A minibinder against a Pseudoxanthomonas regulator of ribonuclease activity B domain-containing protein

The surface this binder covers has an exposed strand edge, flanked on one side by hydrophobic residues from a helix and its adjoining loops, and on the other by a sheet bearing aromatic and acidic side chains. It belongs to a regulator of ribonuclease activity B domain-containing protein from Pseudoxanthomonas. The 75-residue binder meets it mainly with its first helix and third strand.

Target sequence: MITHEQLVEMFDNMARETTWDLRKPLVWGYFFTHGSRAPLEAVVPLLQEQGYRVIALYLEDKDNRKDPDLWWLHVEKTEVHTPDSLHERNQALYRFAEEHGLAAYDGMDVGAID

Starting binder sequence: MSEAEYLRAFKIMYRLMKRLVRYFKAKYPELLEPVKKEVEKLKKELGTEYEFIVENGKGKFRIIMRGKIIFLNKL

Computed backbone of the complex, before any changes:
Amino acid sequence: MITHEQLVEMFDNMARETTWDLRKPLVWGYFFTHGSRAPLEAVVPLLQEQGYRVIALYLEDKDNRKDPDLWWLHVEKTEVHTPDSLHERNQALYRFAEEHGLAAYDGMDVGAID
Amino acid sequence: MSEAEYLRAFKIMYRLMKRLVRYFKAKYPELLEPVKKEVEKLKKELGTEYEFIVENGKGKFRIIMRGKIIFLNKL
Repeated sequence: MITHEQLVEMFDNMARETTWDLRKPLVWGYFFTHGSRAPLEAVVPLLQEQGYRVIALYLEDKDNRKDPDLWWLHVEKTEVHTPDSLHERNQALYRFAEEHGLAAYDGMDVGAID
Repeated sequence: MSEAEYLRAFKIMYRLMKRLVRYFKAKYPELLEPVKKEVEKLKKELGTEYEFIVENGKGKFRIIMRGKIIFLNKL
């Protein structure tokens, strides 16, 4: 589970290691996982209604044919965050995954191309 | 470190390396091949935090991984 402390460290790293203006919007990515495609597909309209863009819905490559399937839903939202607001977002996404029977809210990213 | 602790740490590292590869395959496929090469080097280390540089025809990129957080910065 992503912690508030990890988010504080992440913002400190961005301030030190990038030229980004953290007071301006960045592209924030969020990732959900499940053992099958259909439950992830079912939440897509709900996430789109909340302003997320769907980037990909894909099956993870298996190392071994016996491994169970793991599907990924990758969504994005362009906005400004602080450690506190991003923590609130993550807590809401953990609840969202639980409420809709998804296996996990399973990570995030951030990027500013240029 | 005990053998059991080492195996647990290795499984965590391996899961994170798979996460990096699938992340770039889905979001930045143009960086996938240099990332795969870097992953093979990183598999020689244990941990949950990684930082490395990759390059393609469009530029240099710093990738930072902190557990389930991935951070990509064009240099």

All structures and binding effects here are computed, and only experiments could confirm them. Each variant is made from the running best, initially the starting binder, and compared with it.

Incorporating E to I at position 51 is predicted to reduce affinity. E51, on the binder's first strand, lies near the like charge of target E17. Isoleucine would remove that repulsion, yet the variant has no reliably modelled placement, a result the contacts do not explain. Glutamate stays.

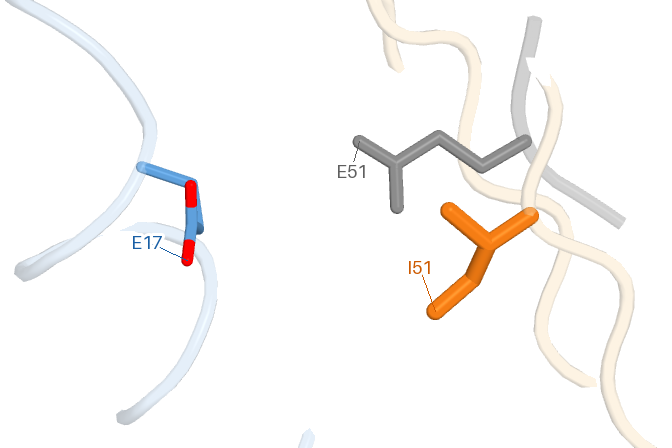
E to I at position 51 beside target E17, with the old side chain gray, the new one orange and the target's residues blue. Here and below, any dashes link polar atoms that lie close in one sampled model; only those that persist from model to model count as bonds in the text.

After F to I at position 71, predicted binding is greatly improved. On the binder's third strand, phenylalanine lies against target N13, M14, T18 and W20. Isoleucine keeps M14 and W20 and exchanges the two polar neighbours for target M10 and V110, suggesting that a compact, branched side chain fits this hydrophobic patch better. The mutation is carried forward.

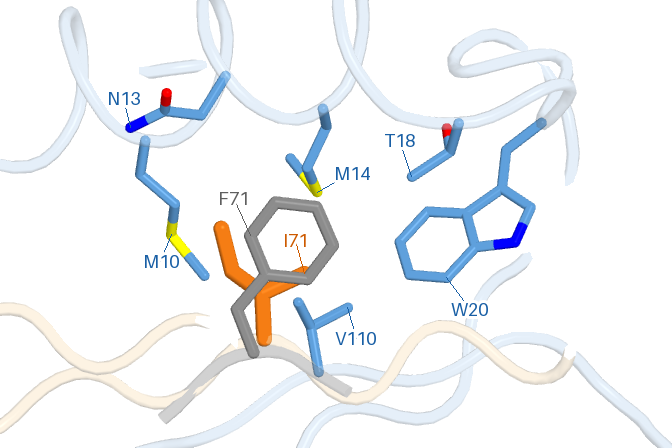
F to I at position 71, with target M10, N13, M14, T18, W20 and V110.

Against the running best, R to P at position 19 is modelled as much weaker. From the binder's helix, arginine rests on target F31 and W72 and hydrogen bonds to the backbone of target M108. Proline cannot donate that bond and tends to break helices, either of which may explain why no dependable complex emerges. Arginine is retained.

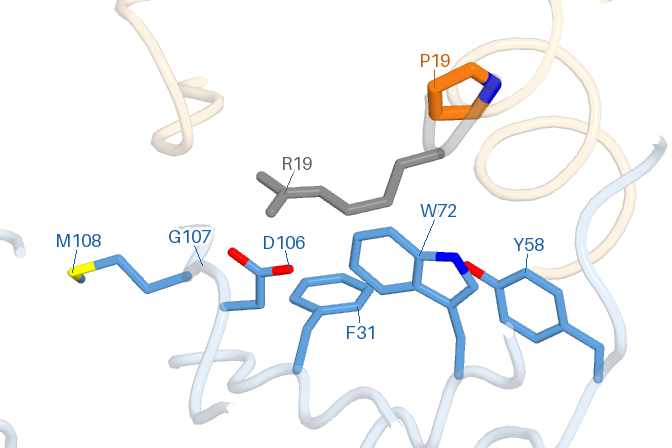
R to P at position 19, with target F31, W72 and M108.

The variant with N to L at position 73 is expected to bind less avidly than the running best. Both side chains reach target T18 and W20 from the third strand, but only asparagine hydrogen bonds to W20 and the backbone of target E17. Those polar groups probably favor a polar partner, and asparagine stays.

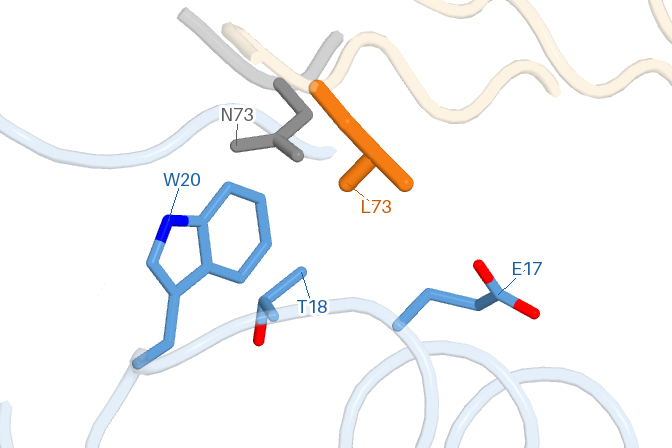
N to L at position 73, with target E17, T18 and W20.

Introducing K to A at position 27 lowers computed affinity. The lysine, on the binder's helix, forms a salt bridge with target E76, whereas alanine only grazes target H74. Lost reach and charge are plausible causes, and the mutation is dropped.

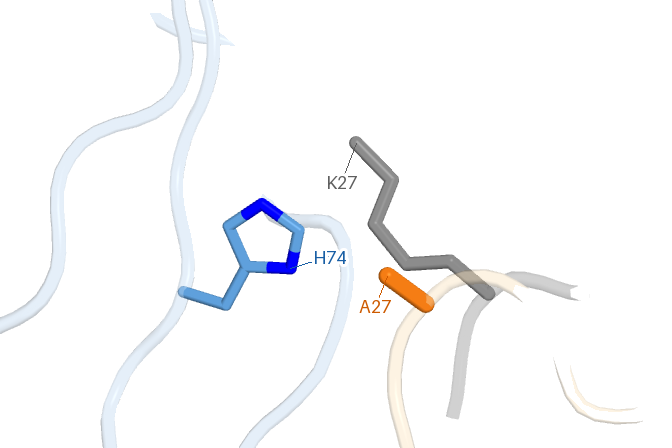
K to A at position 27 near target H74, with the old binder laid onto the new pose.

Modelled binding after K to H at position 68 is sharply reduced. This binder loop lysine touches target I2, forms a salt bridge with target D106 and pairs its backbone with that of target M108. Histidine, shorter and mostly neutral, keeps just the backbone hydrogen bond, which apparently is not enough. Lysine remains.

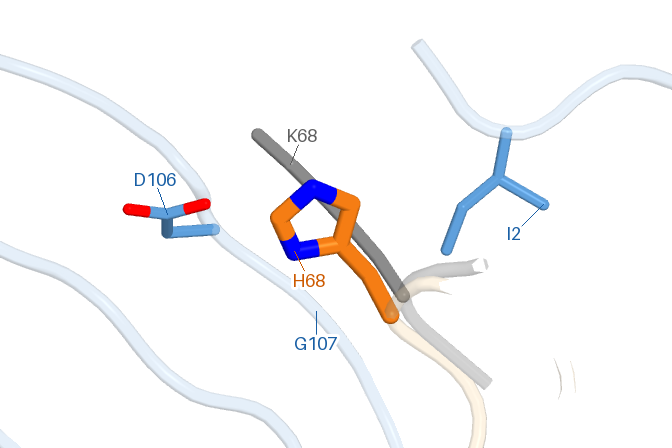
K to H at position 68, with target I2, D106 and G107.

Compared with the running best, I to L at position 71 gives far weaker predicted binding. Leucine still meets target M14, W20 and V110 but loses M10, while binder R19 loses its contacts with target F31 and M108. Because leucine and isoleucine are isomers, the position of the branch seems to matter. Isoleucine is kept.

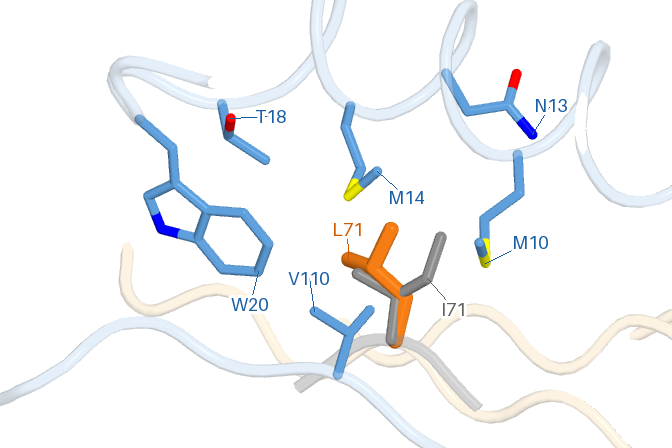
I to L at position 71, with target M10, M14, W20 and V110.

The variant with I to W at position 71 is expected to bind far less avidly than the running best. It finds no convincing position on the target and is set aside. The space that isoleucine fills among target M10, M14, W20 and V110 is probably too tight for an indole ring, in keeping with the poorer showing of phenylalanine.

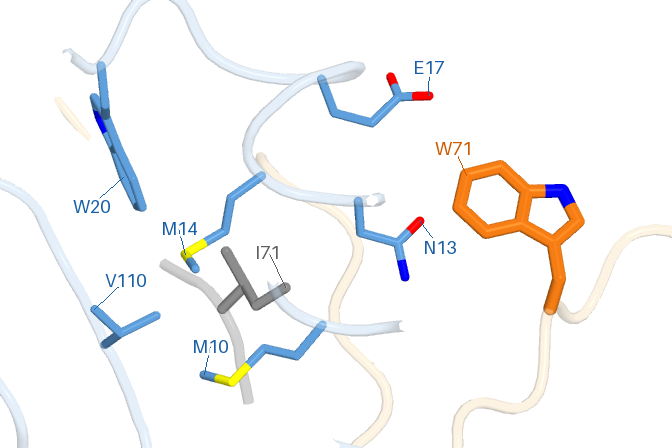
I to W at position 71, laid onto the earlier design's pose, with target M10, M14, W20 and V110.

Incorporating K to N at position 68 is predicted to cut affinity steeply. Asparagine preserves the backbone bond to target M108 and touches target I2 and G107, but it cannot form the salt bridge to target D106. As with histidine, losing the long, charged side chain appears costly, so lysine stays.

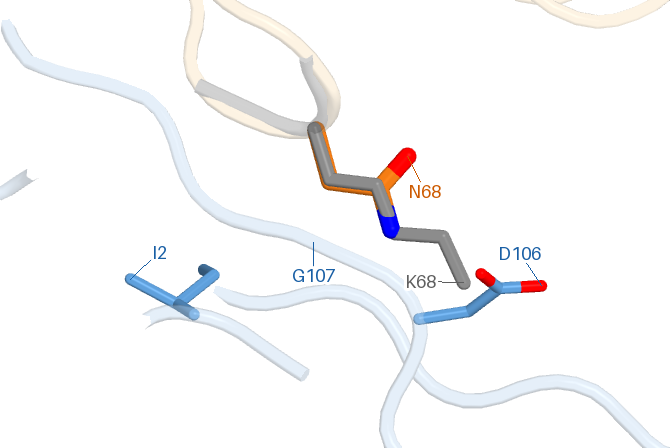
K to N at position 68, with target I2, D106 and G107.

After L to K at position 72, computed binding is greatly reduced. This third-strand leucine lies against target D109 and shares a backbone hydrogen bond with target V110. Although lysine might seem a natural partner for aspartate, the variant's placement is uncertain. A nonpolar side chain may better shelter the paired strands, and leucine is retained.

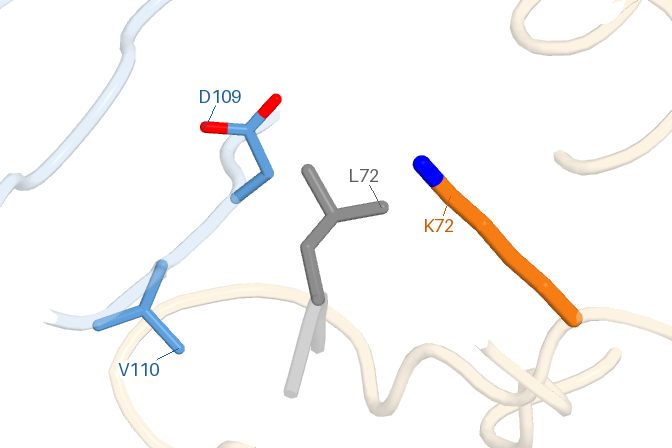
L to K at position 72, laid onto the earlier design's pose, with target D109 and V110.

Against the running best, R to L at position 62 is modelled as much stronger. On the binder's second strand, either residue only brushes target E17, and the salt bridge from binder K27 to target E76 is lost, so the contacts do not explain the gain. Leucine may act through the binder's own fold. It joins I71 in the running best.

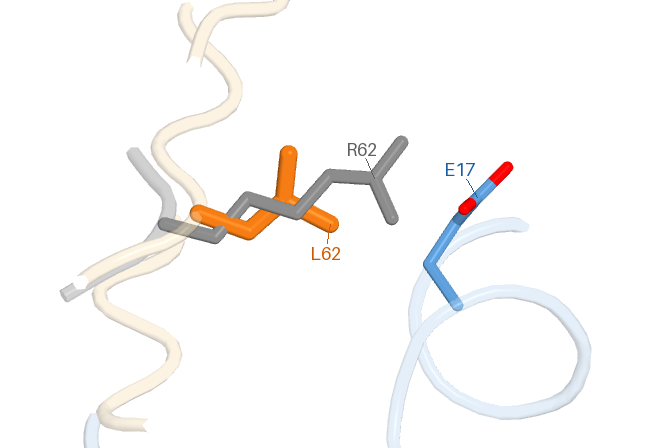
R to L at position 62, with target E17.

The variant with K to R at position 68 is expected to bind much less avidly than the running best. Arginine keeps the positive charge, yet yields no trustworthy bound arrangement. Together with histidine and asparagine, this suggests that the site by target I2 and D106 needs lysine's slender shape as well as its charge. The mutation is discarded.

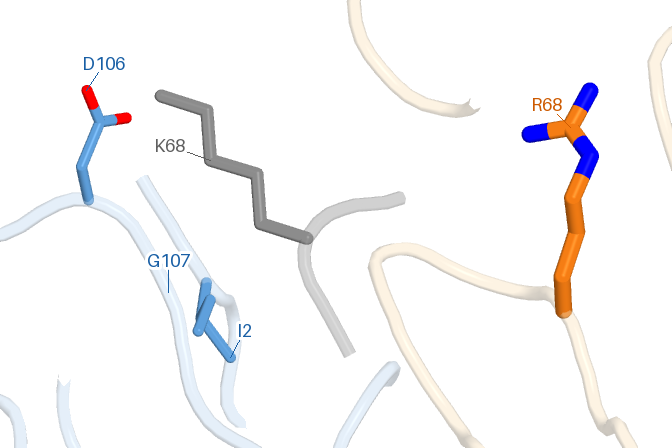
K to R at position 68, laid onto the earlier design's pose, with target I2, D106 and G107.

Introducing I to L at position 71, now in the binder carrying L62, greatly lowers predicted affinity. This time the complex cannot be modelled with confidence. Isoleucine's fit against target M10, M14, W20 and V110 seems to matter in both backgrounds, and it stays.

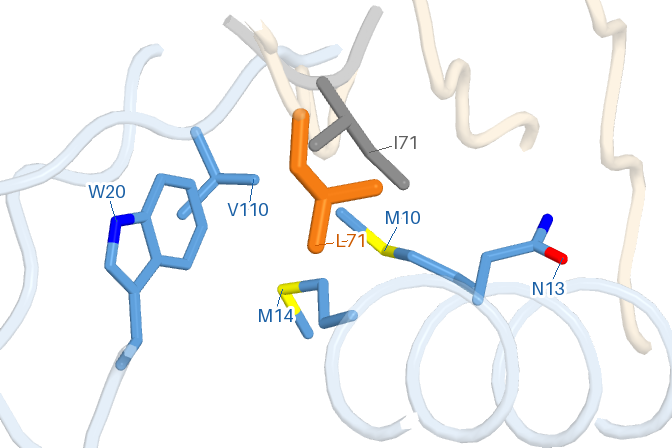
I to L at position 71, laid onto the earlier design's pose, with target M10, M14, W20 and V110.

Modelled binding after R to W at position 66 is sharply reduced. Arginine reaches from the second strand to form a salt bridge with target E9. Tryptophan replaces that charge with rigid bulk, which may be why the variant has no well-defined binding position. Arginine is kept.

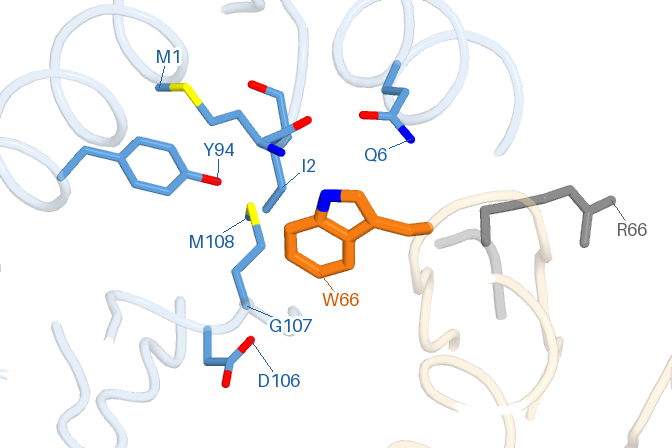
R to W at position 66, laid onto the earlier design's pose, with target M1, I2, Q6 and Y94.

Relative to the running best, Y to H at position 28 gives far weaker computed binding. From a binder loop, tyrosine hydrogen bonds to target D114. Histidine, presumably too short to span the gap, makes no lasting contact with the target. Binder K27 regains its salt bridge to target E76 without making up the difference, and tyrosine remains.

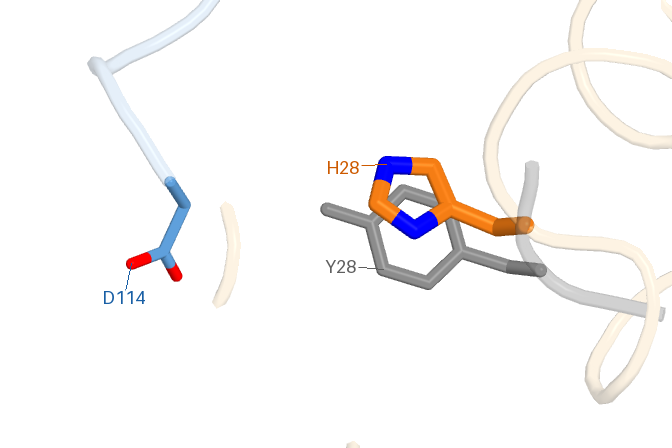
Y to H at position 28, with target D114.

The variant with E to Y at position 51 is expected to bind far less avidly than the running best. Tyrosine removes the like charge near target E17 and hydrogen bonds to target N13, but binder Y14, R15 and K18 lose packing against target D63, L70 and E60, respectively. Since isoleucine also fares poorly, glutamate may help maintain the binder's shape or seating. It stays.

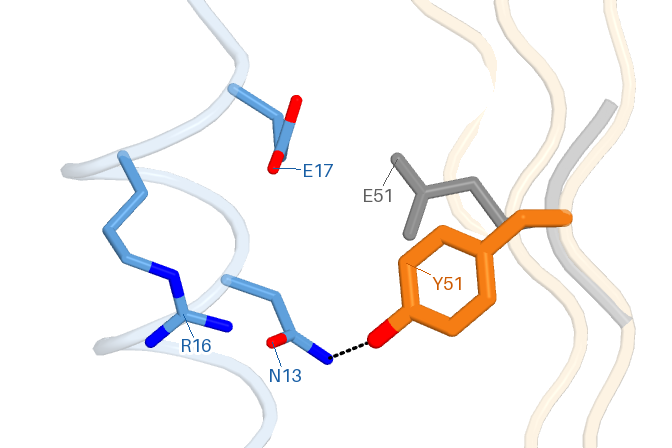
E to Y at position 51, with target N13, R16 and E17.

Incorporating R to Q at position 22 is predicted to boost affinity. Both residues lean on target Y58 from the binder's helix, so the benefit may lie with their neighbours. Binder R19 gains a hydrogen bond to the backbone of target D106, and binder Y23 and K27 settle against target H74 and E76, although binder K18 loses its salt bridge to target E60. The mutation is carried forward.

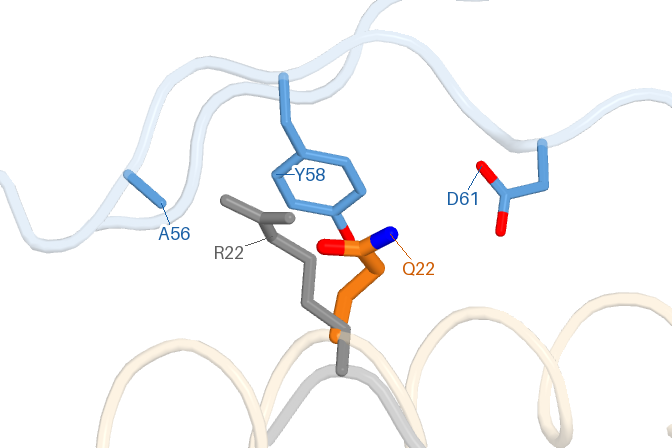
R to Q at position 22, with target A56, Y58 and D61.

The best design overall combines F to I at position 71, R to L at position 62 and R to Q at position 22. Its interface is modelled with confidence, and its predicted binding is far better than that of the starting binder.

Final binder sequence: MSEAEYLRAFKIMYRLMKRLVQYFKAKYPELLEPVKKEVEKLKKELGTEYEFIVENGKGKFLIIMRGKIIILNKL

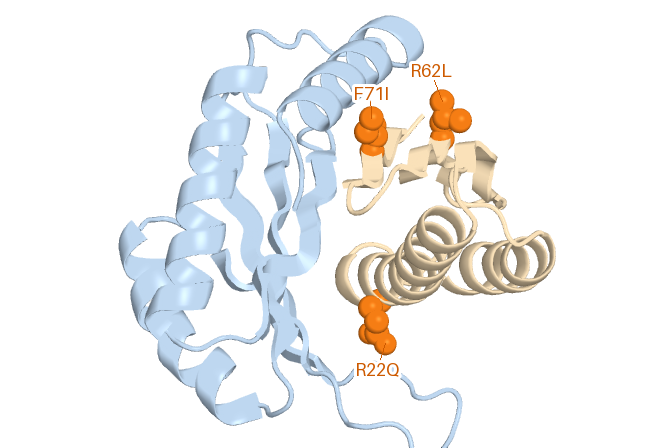
The whole final complex, with the target pale blue, the binder pale orange and the side chains that differ from the start as orange spheres.

For this target, the predictions favor a binder that pairs its backbone, at positions 68, 70 and 72, with target M108 and V110. Along that stretch they prefer lysine at 68 for target D106, isoleucine at 71 for the patch of target M10, M14, W20 and V110, leucine at 72, and a hydrogen-bonding asparagine at 73. On the helix they favor arginine at 19 over the target's aromatic rings, glutamine at 22 and lysine at 27 near target E76. Elsewhere, tyrosine at 28 and arginine at 66 reach target D114 and E9, while leucine at 62 is preferred despite little direct contact.

The predictions argue against proline at 19, aromatic bulk at 71, and shortening the side chains at 27, 28 and 68. They also caution against assuming that a similar residue will serve, as with leucine at 71 or arginine at 68, or that removing an apparent charge clash, as at 51, will help.